# Fitting a minibinder to a mycobacterial DUF3349 protein

A glycine sits exposed on one helix of the target, a DUF3349 domain-containing protein from Mycobacteriaceae. Having no side chain, it lets a partner come right up to the backbone, on a surface otherwise crowded with acidic groups.

Target sequence: MTDHELAVELLTVVFPDGCRVIEGAMAAGEDVAAVIDLVEQAALKSIPLPQNLVDAVAEFADDPAALDPDDIAAIREDLATIAALSGPGRSPIVGPLCSRAVCD

Starting binder, 93 residues: PEEGLSEEERRRRRERAHHYYLELAIPEALEDIEFLKERASGEDRRRLEELERIYKALGEVLERHPELVEQIMEAHRVARKAVRMLRREIRRR

Folding the sequences together gives this model.
């Protein structure tokens, strides 16, 4: 699965109505950044991901040539949150990344 | 198709990137930073205020100098990462 294909799959699950900021990033060629942001949003919103997407994100995080260590650690932390799904995301910092998605 | 097609494609990509960063990415980052500042104190708040200043400067530079969009893209990658890491630190509190 390419980075672009992964971003599209994640976008469909996390933002089924779309998100202009992430779609714009993908159109500008920033698929890696889009994947990172989408995984973060899934964790913040407590959105379960299909296991095939979890596996694909884990493989994405195993490519140190494409990601720096801080990004890898962030993705793995978010995957652990997604896998555990311990409850609703109370007081999480959710949503200003795509606050304009519905209006635009 | 002519040899200029690749150069035309590069020009269109720069125009889309210019629009994306100026109209979407930078404004969204500033909204994120303002939201996080309301939840931050001490060193975290100071770092967010610095990132806010950086993003405002990036917007001014990009607006006056659209030819610098690639440099703005790189600056945004660095600054966006800093915002993400601060968000995680604030969440952990």
């Amino acid at each position: 699965m390419t980075d672009h294909e992964l971003a599209v799959e994640l976008l469909t699950v996390v933002f089924p109505d779309g998100c202009r900021v992430i779609e714009g990033a993908m159109a500008a060629g920033e698929d890696v950044a889009a994947v990172i942001d989408l995984v973060e949003q899934a964790a913040l919103k407590s959105i379960p991901l299909p296991q095939n997407l979890v596996d694909a994100v884990a493989e994405f995080a195993d490519d140190p040539a494409a990601l720096d260590p801080d990004d890898i650690a962030a993705i793995r932390e978010d995957l652990a949150t997604i896998a555990a799904l311990s409850g609703p995301g109370r007081s999480p910092i959710v949503g200003p990344l795509c606050s304009r998605a519905v209006c635009d | 198709p002519e040899e200029g097609l690749s150069e035309e494609e590069r020009r269109r990509r720069r125009e889309r990137a210019h629009h994306y960063y100026l109209e979407l990415a930078i404004p969204e980052a500033l909204e994120d930073i303002e939201f996080l500042k309301e939840r931050a104190s001490g060193e975290d708040r100071r770092r967010l205020e610095e990132l806010e200043r950086i993003y405002k400067a990036l917007g001014e530079v990009l607006e006056r100098h659209p030819e610098l969009v690639e440099q703005i893209m790189e600056a945004h990658r660095v600054a966006r990462k800093a915002v993400r890491m601060l968000r995680r630190e604030i969440r952990r509190r």

All structures here, and all verdicts on stronger, weaker or unchanged binding, are computed rather than measured. Each step mutates the baseline, the best binder so far.

At the start, the binder's first helix lays Tyr20 over that glycine, target Gly24. Its third helix offers arginines and a lysine to the acidic surface, while its second stays clear of the target.

## The charged face and the helix behind it

What happens on mutating arginine 77 to glutamate and arginine 80 to histidine?

Prediction: The pair is neutral, and the baseline stays. Binder position 77 loses its salt bridge to target Glu30, and binder Glu28 loses a backbone hydrogen bond to target Cys98. His80 forms a hydrogen bond with target Asp37, which the arginine only grazes, and this may offset the losses.

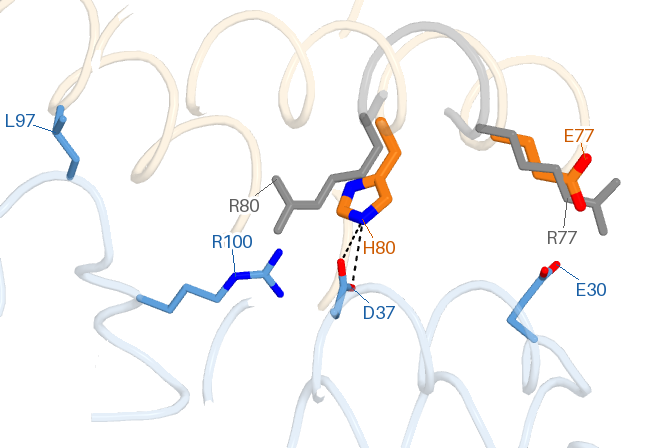
Arginine 77 to glutamate and arginine 80 to histidine, with old side chains gray, new ones orange, and target Glu30, Asp37, Leu97 and Arg100 blue. The close-ups each come from a single predicted structure, whose polar contacts are dashed; the discussion ignores those that don't recur across predictions.

How about phenylalanine 35 to isoleucine, arginine 87 to lysine and arginine 88 to alanine?

Prediction: This is a poorer predicted binder, with no reliable placement on the target. In the baseline, Phe35 rests on target Ile93 and Pro96, Arg87 pairs with target Glu40, and Arg88 bridges target Glu40, Glu77 and Asp78. Alanine cannot sustain that network, a plausible cause, though not an isolated one.

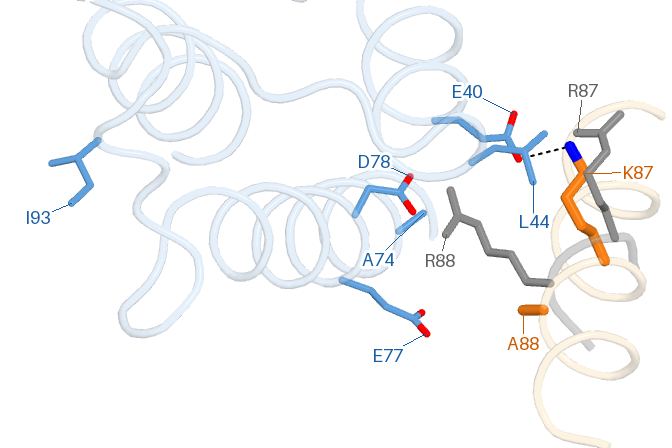
Arginine 87 to lysine and arginine 88 to alanine, near target Glu40, Ala74, Glu77 and Asp78.

What does tyrosine 55 to phenylalanine do?

Prediction: Predicted affinity increases, and Phe55 joins the baseline. Neither ring, on the binder's second helix, keeps contact with the target, but binder Tyr20 gains packing against target Ala28. Removing the hydroxyl may adjust how the binder's helices settle together.

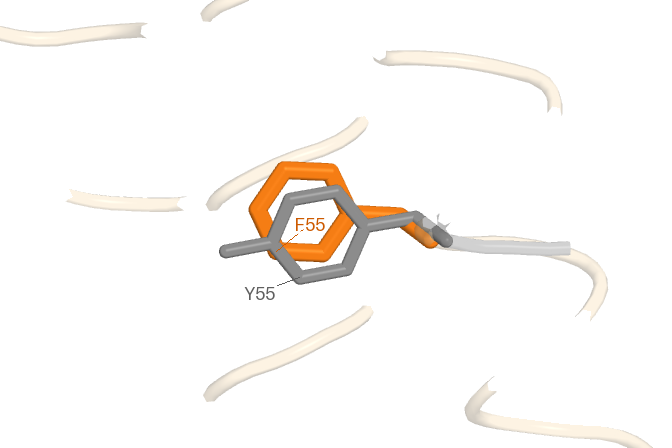
Tyrosine 55 to phenylalanine, with no target residue close enough to draw.

## Around Gly24 and the target's acidic patch

What follows from tyrosine 20 to tryptophan, arginine 87 to histidine and arginine 88 to tryptophan?

Prediction: Predicted affinity decreases sharply, and the binder's position becomes uncertain. Baseline Tyr20 lies across target Val21, Gly24, Ala25 and Ala28, where tryptophan may be too bulky. The other replacements give up the positive charges facing target Glu40, Glu77 and Asp78, so either region could be responsible.

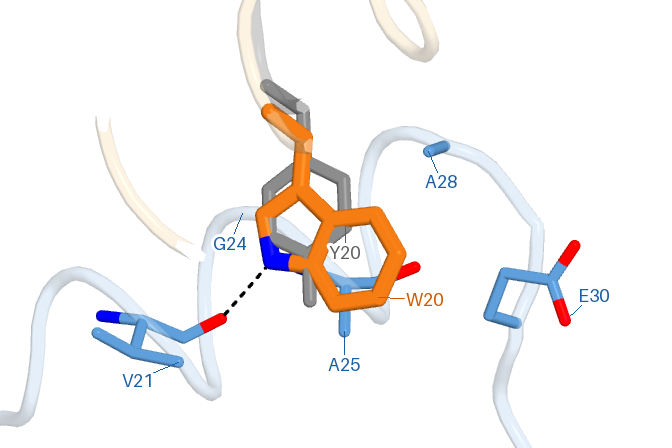
Tyrosine 20 to tryptophan, beside target Val21, Gly24, Ala25 and Ala28.

And tyrosine 20 to arginine, tyrosine 21 to lysine and leucine 24 to valine?

Prediction: The combination is predicted to be strongly deleterious, and no dependable complex emerges. The binder gives up the ring over target Gly24 and the tyrosine that hydrogen-bonds to target Glu30, while its lightly touching Leu24 shrinks. Flexible, charged side chains probably substitute poorly for flat rings here, even on an acidic target.

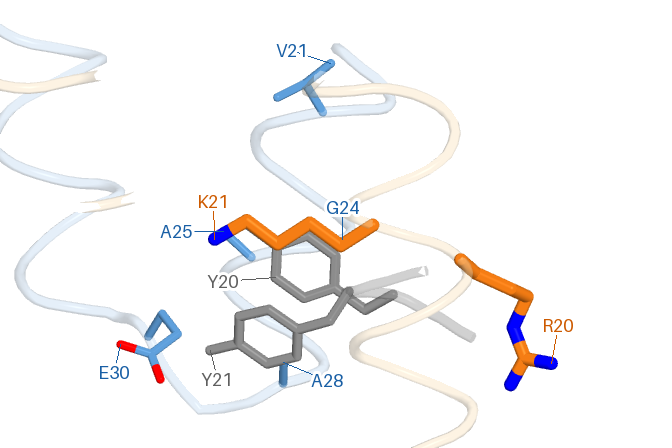
Tyrosine 20 to arginine and tyrosine 21 to lysine, near target Val21, Gly24, Ala25, Ala28 and Glu30.

What does arginine 80 to histidine do alone?

Prediction: Predicted affinity is about the same, so the baseline keeps arginine. Here Arg80 has no lasting target contact, and His80 merely brushes target Asp37, so little is lost or gained.

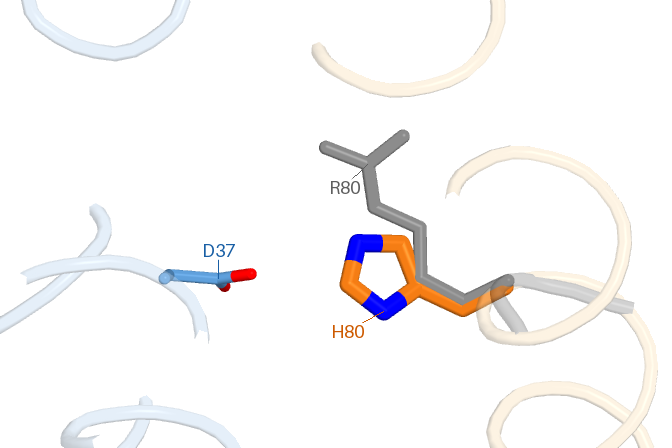
Arginine 80 to histidine near target Asp37, with the old binder overlaid on the new pose.

## The binder's framework and its contact helices

How does the binder fare with alanine 57 to phenylalanine and valine 78 to proline?

Prediction: It is a better predicted binder, and both mutations carry forward. Neither position, on the second and third helices respectively, holds a target contact before or after. Contacts do not explain the gain, and since proline usually disturbs a helix, it makes a doubtful general recipe.

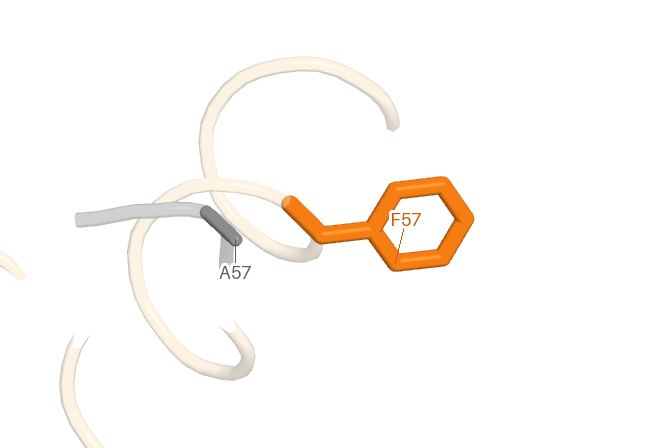
Alanine 57 to phenylalanine, with no target residue within drawing range.

What comes of tyrosine 21 to tryptophan with arginine 88 to alanine?

Prediction: The result is a far poorer predicted binder that cannot be placed with confidence. Baseline Tyr21 packs against and hydrogen-bonds to target Glu30. Baseline Arg88 adds a hydrogen bond to the backbone of target Ala74 to its salt bridges. Every variant lacking Arg88 has fared badly, which suggests it matters, though each carries other mutations.

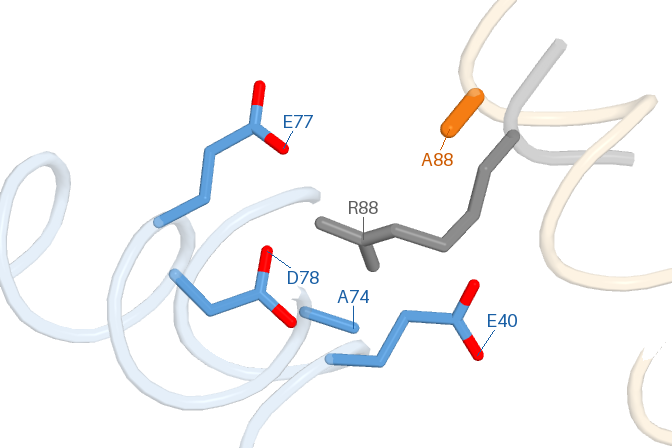
Arginine 88 to alanine, among target Glu40, Ala74, Glu77 and Asp78.

What about arginine 13 to leucine and arginine 77 to isoleucine?

Prediction: Predicted affinity decreases. The binder loses Arg13's glancing touch on target Gly29 and Arg77's salt bridge to target Glu30, and neither replacement finds a steady partner. The bridge is tempting to blame, but it also disappears in the neutral first step, so its loss alone is an incomplete explanation.

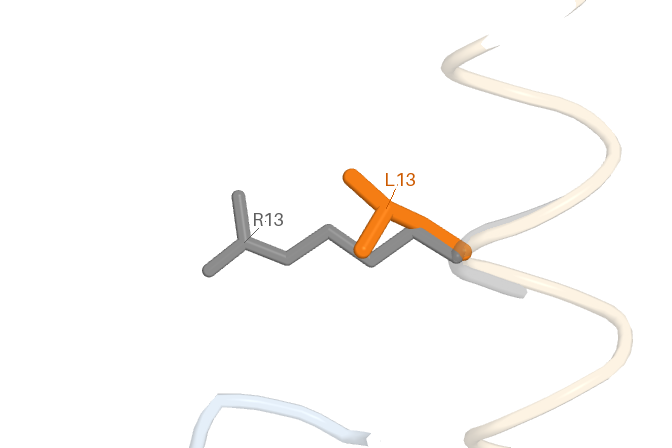
Arginine 13 to leucine, with the old binder overlaid on the new pose and no target residue near enough to draw.

What is the effect of arginine 13 to glutamine, leucine 24 to aspartate and glutamate 28 to tryptophan?

Prediction: Together they are predicted to be deleterious. Binder position 24 trades packing on target Arg20 for a salt bridge with it, Trp28 rests on target Val21 as the glutamate does, and Gln13 no longer reaches target Gly29. The new bridge may not repay the cost of stripping water from aspartate, but the mutations cannot be separated.

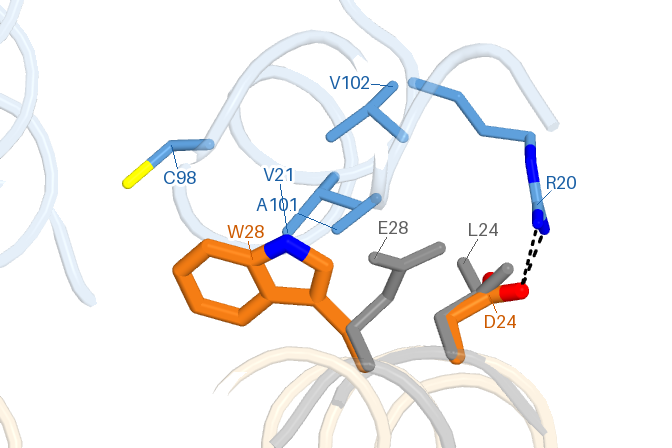
Leucine 24 to aspartate and glutamate 28 to tryptophan near target Arg20, Val21 and Val102, with the old binder overlaid.

Does arginine 47 to lysine change anything?

Prediction: It is predicted to be neutral and is not kept. Both side chains are positive, and neither engages the target from this spot on the second helix.

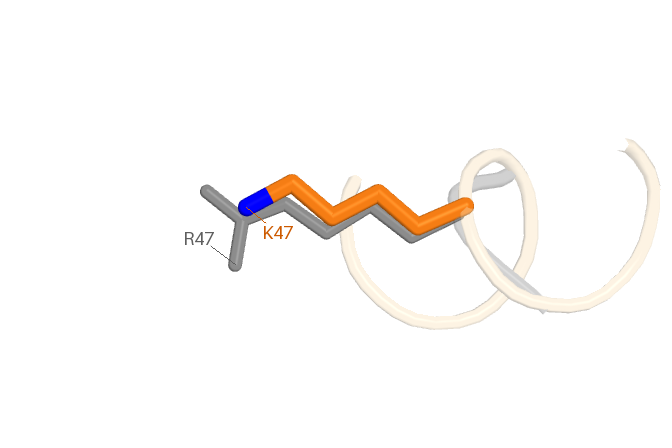
Arginine 47 to lysine, with the old binder overlaid and no target residue close enough to show.

What happens with tyrosine 20 to phenylalanine, arginine 84 to leucine and arginine 91 to leucine?

Prediction: Predicted affinity decreases greatly. Binder Phe20 still covers target Gly24, Ala25 and Ala28, and adds target Val21. Leu84, however, loses the arginine's salt bridge to target Asp71 and its packing on target Ile36, while Leu91 loses target Leu44. Binder Lys81 also switches from target Asp70 to Asp71. With the ring still seated, the missing arginines seem the likelier cause.

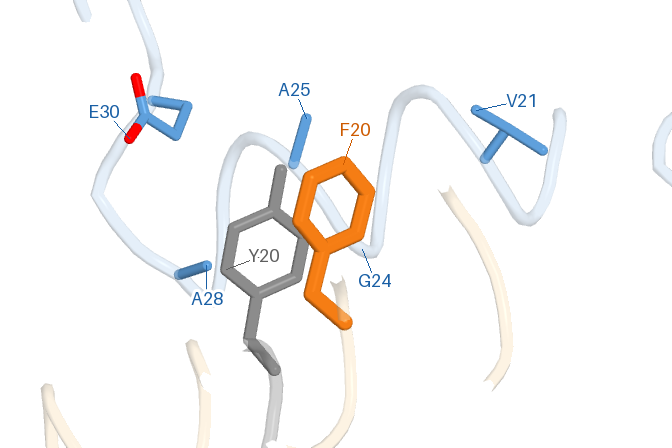
Tyrosine 20 to phenylalanine, against target Val21, Gly24, Ala25 and Ala28.

## The target's tail and the rim of the interface

What does glutamate 28 to lysine do?

Prediction: The charge reversal is predicted to be beneficial and enters the baseline. Binder Lys28 keeps the packing on target Val21 and adds target Cys103. Its longer chain may reach the tail more easily, and its charge may suit the nearby target Asp104, although no salt bridge appears.

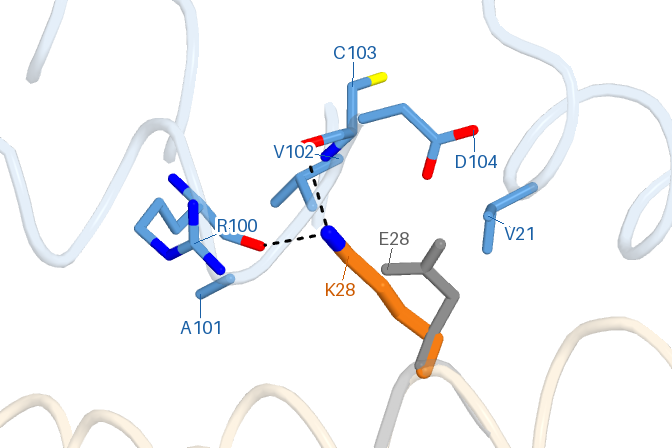
Glutamate 28 to lysine near target Val21, Val102, Cys103 and Asp104, with the old binder overlaid.

How about histidine 19 to phenylalanine?

Prediction: Predicted affinity holds roughly steady, and the baseline stands. Binder His19 has no stable target contact, and the phenylalanine only skims target Arg20, probably burying too little surface to matter.

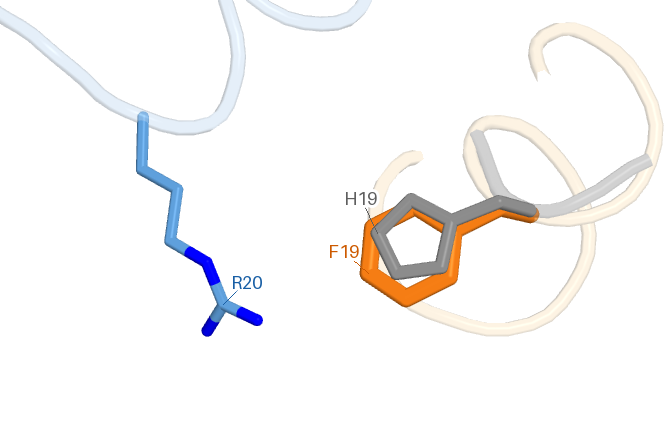
Histidine 19 to phenylalanine, beside target Arg20.

And aspartate 32 to leucine?

Prediction: This gives a poorer predicted binder. Baseline Asp32 has no steady partner on the target, whereas Leu32 packs against target Ala101, as binder Lys28 now does too. The contacts do not explain the decline, a reminder that extra packing need not improve a design.

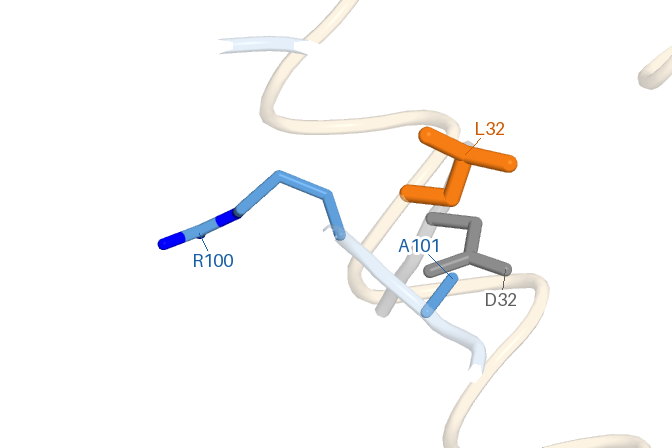
Aspartate 32 to leucine, next to target Arg100 and Ala101.

What results from proline 1 to serine, arginine 64 to lysine and arginine 80 to histidine?

Prediction: Predicted affinity increases, and all three are adopted. Binder positions 1, at the chain's tip, and 64, on the second helix, remain out of contact. Arg80, which in this baseline forms a salt bridge with target Asp37, gives way to a histidine grazing target Ala33 and Asp37, and binder Arg77 gains packing on target Glu30. His80 alone is neutral in an earlier baseline, so the source of the gain is unclear.

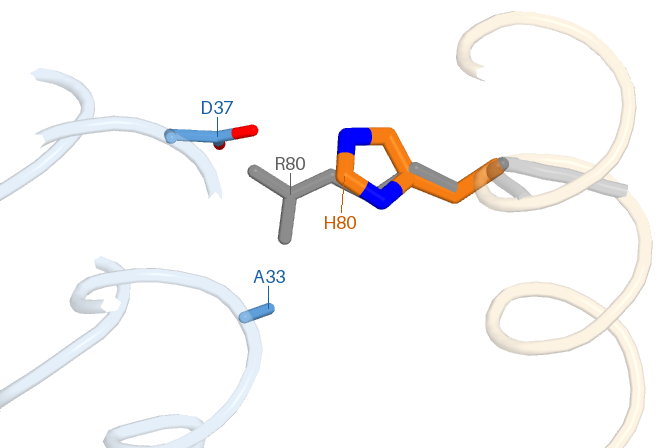
Arginine 80 to histidine, near target Ala33 and Asp37.

What of glutamate 15 to alanine with glutamate 31 to arginine?

Prediction: The pair is predicted to be neutral and is set aside. Neither glutamate holds on to the target in this baseline, nor does Ala15. Binder Arg31 just reaches target Ala101 and Asp104 without forming a salt bridge.

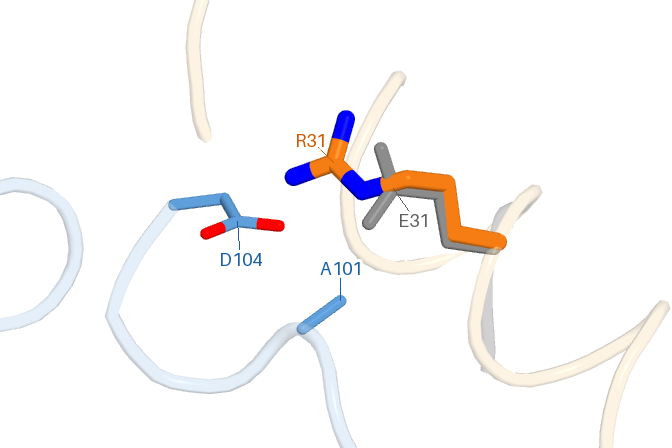
Glutamate 31 to arginine, near target Ala101 and Asp104.

What does glutamate 23 to isoleucine bring?

Prediction: Predicted affinity is essentially unchanged, and the baseline remains. Although this position lies on the binder's first helix, neither side chain makes lasting contact with the target.

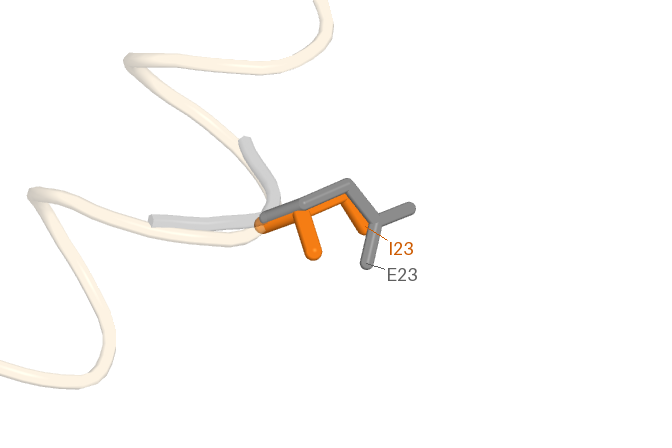
Glutamate 23 to isoleucine, with no target residue near enough to include.

## The whole interface

The best design carries Ser1, Lys28, Phe55, Phe57, Lys64, Pro78 and His80. It is a far better predicted binder than the start, with a confidently modelled interface.

Final sequence: SEEGLSEEERRRRRERAHHYYLELAIPKALEDIEFLKERASGEDRRRLEELERIFKFLGEVLEKHPELVEQIMEAHRPAHKAVRMLRREIRRR

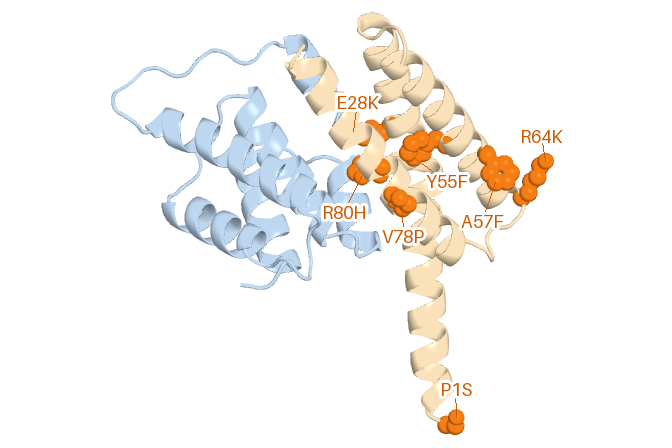
The final complex, with the target pale blue, the binder pale orange and side chains that differ from the start as orange spheres.

On the binder's first helix, the predictions favor a modest aromatic ring, Tyr20, over target Gly24, Ala25 and Ala28, with Tyr21 hydrogen-bonding to target Glu30. Nonpolar Leu24 and Phe35 cover target Val21 and Leu97, and Arg16 meets the backbone of target Ala27. At binder position 28, lysine is favored over glutamate and ends up against target Val102.

On the third helix, they favor long, positive side chains. Binder Arg88 spans target Glu40, Glu77 and Asp78, supported by binder Arg87, Arg91 and Arg92. Binder Arg84, Lys81 and Arg77 pair with target Asp71, Asp68 and Glu30, respectively.

The predictions argue against leucine at binder position 32 and, from combined mutations only, against replacing the binder's Tyr20 and Tyr21 with charged or bulkier residues or removing its arginines at 84, 87, 88 and 91. They favor keeping the rings and the charged face intact while adjusting the rim and the framework behind them.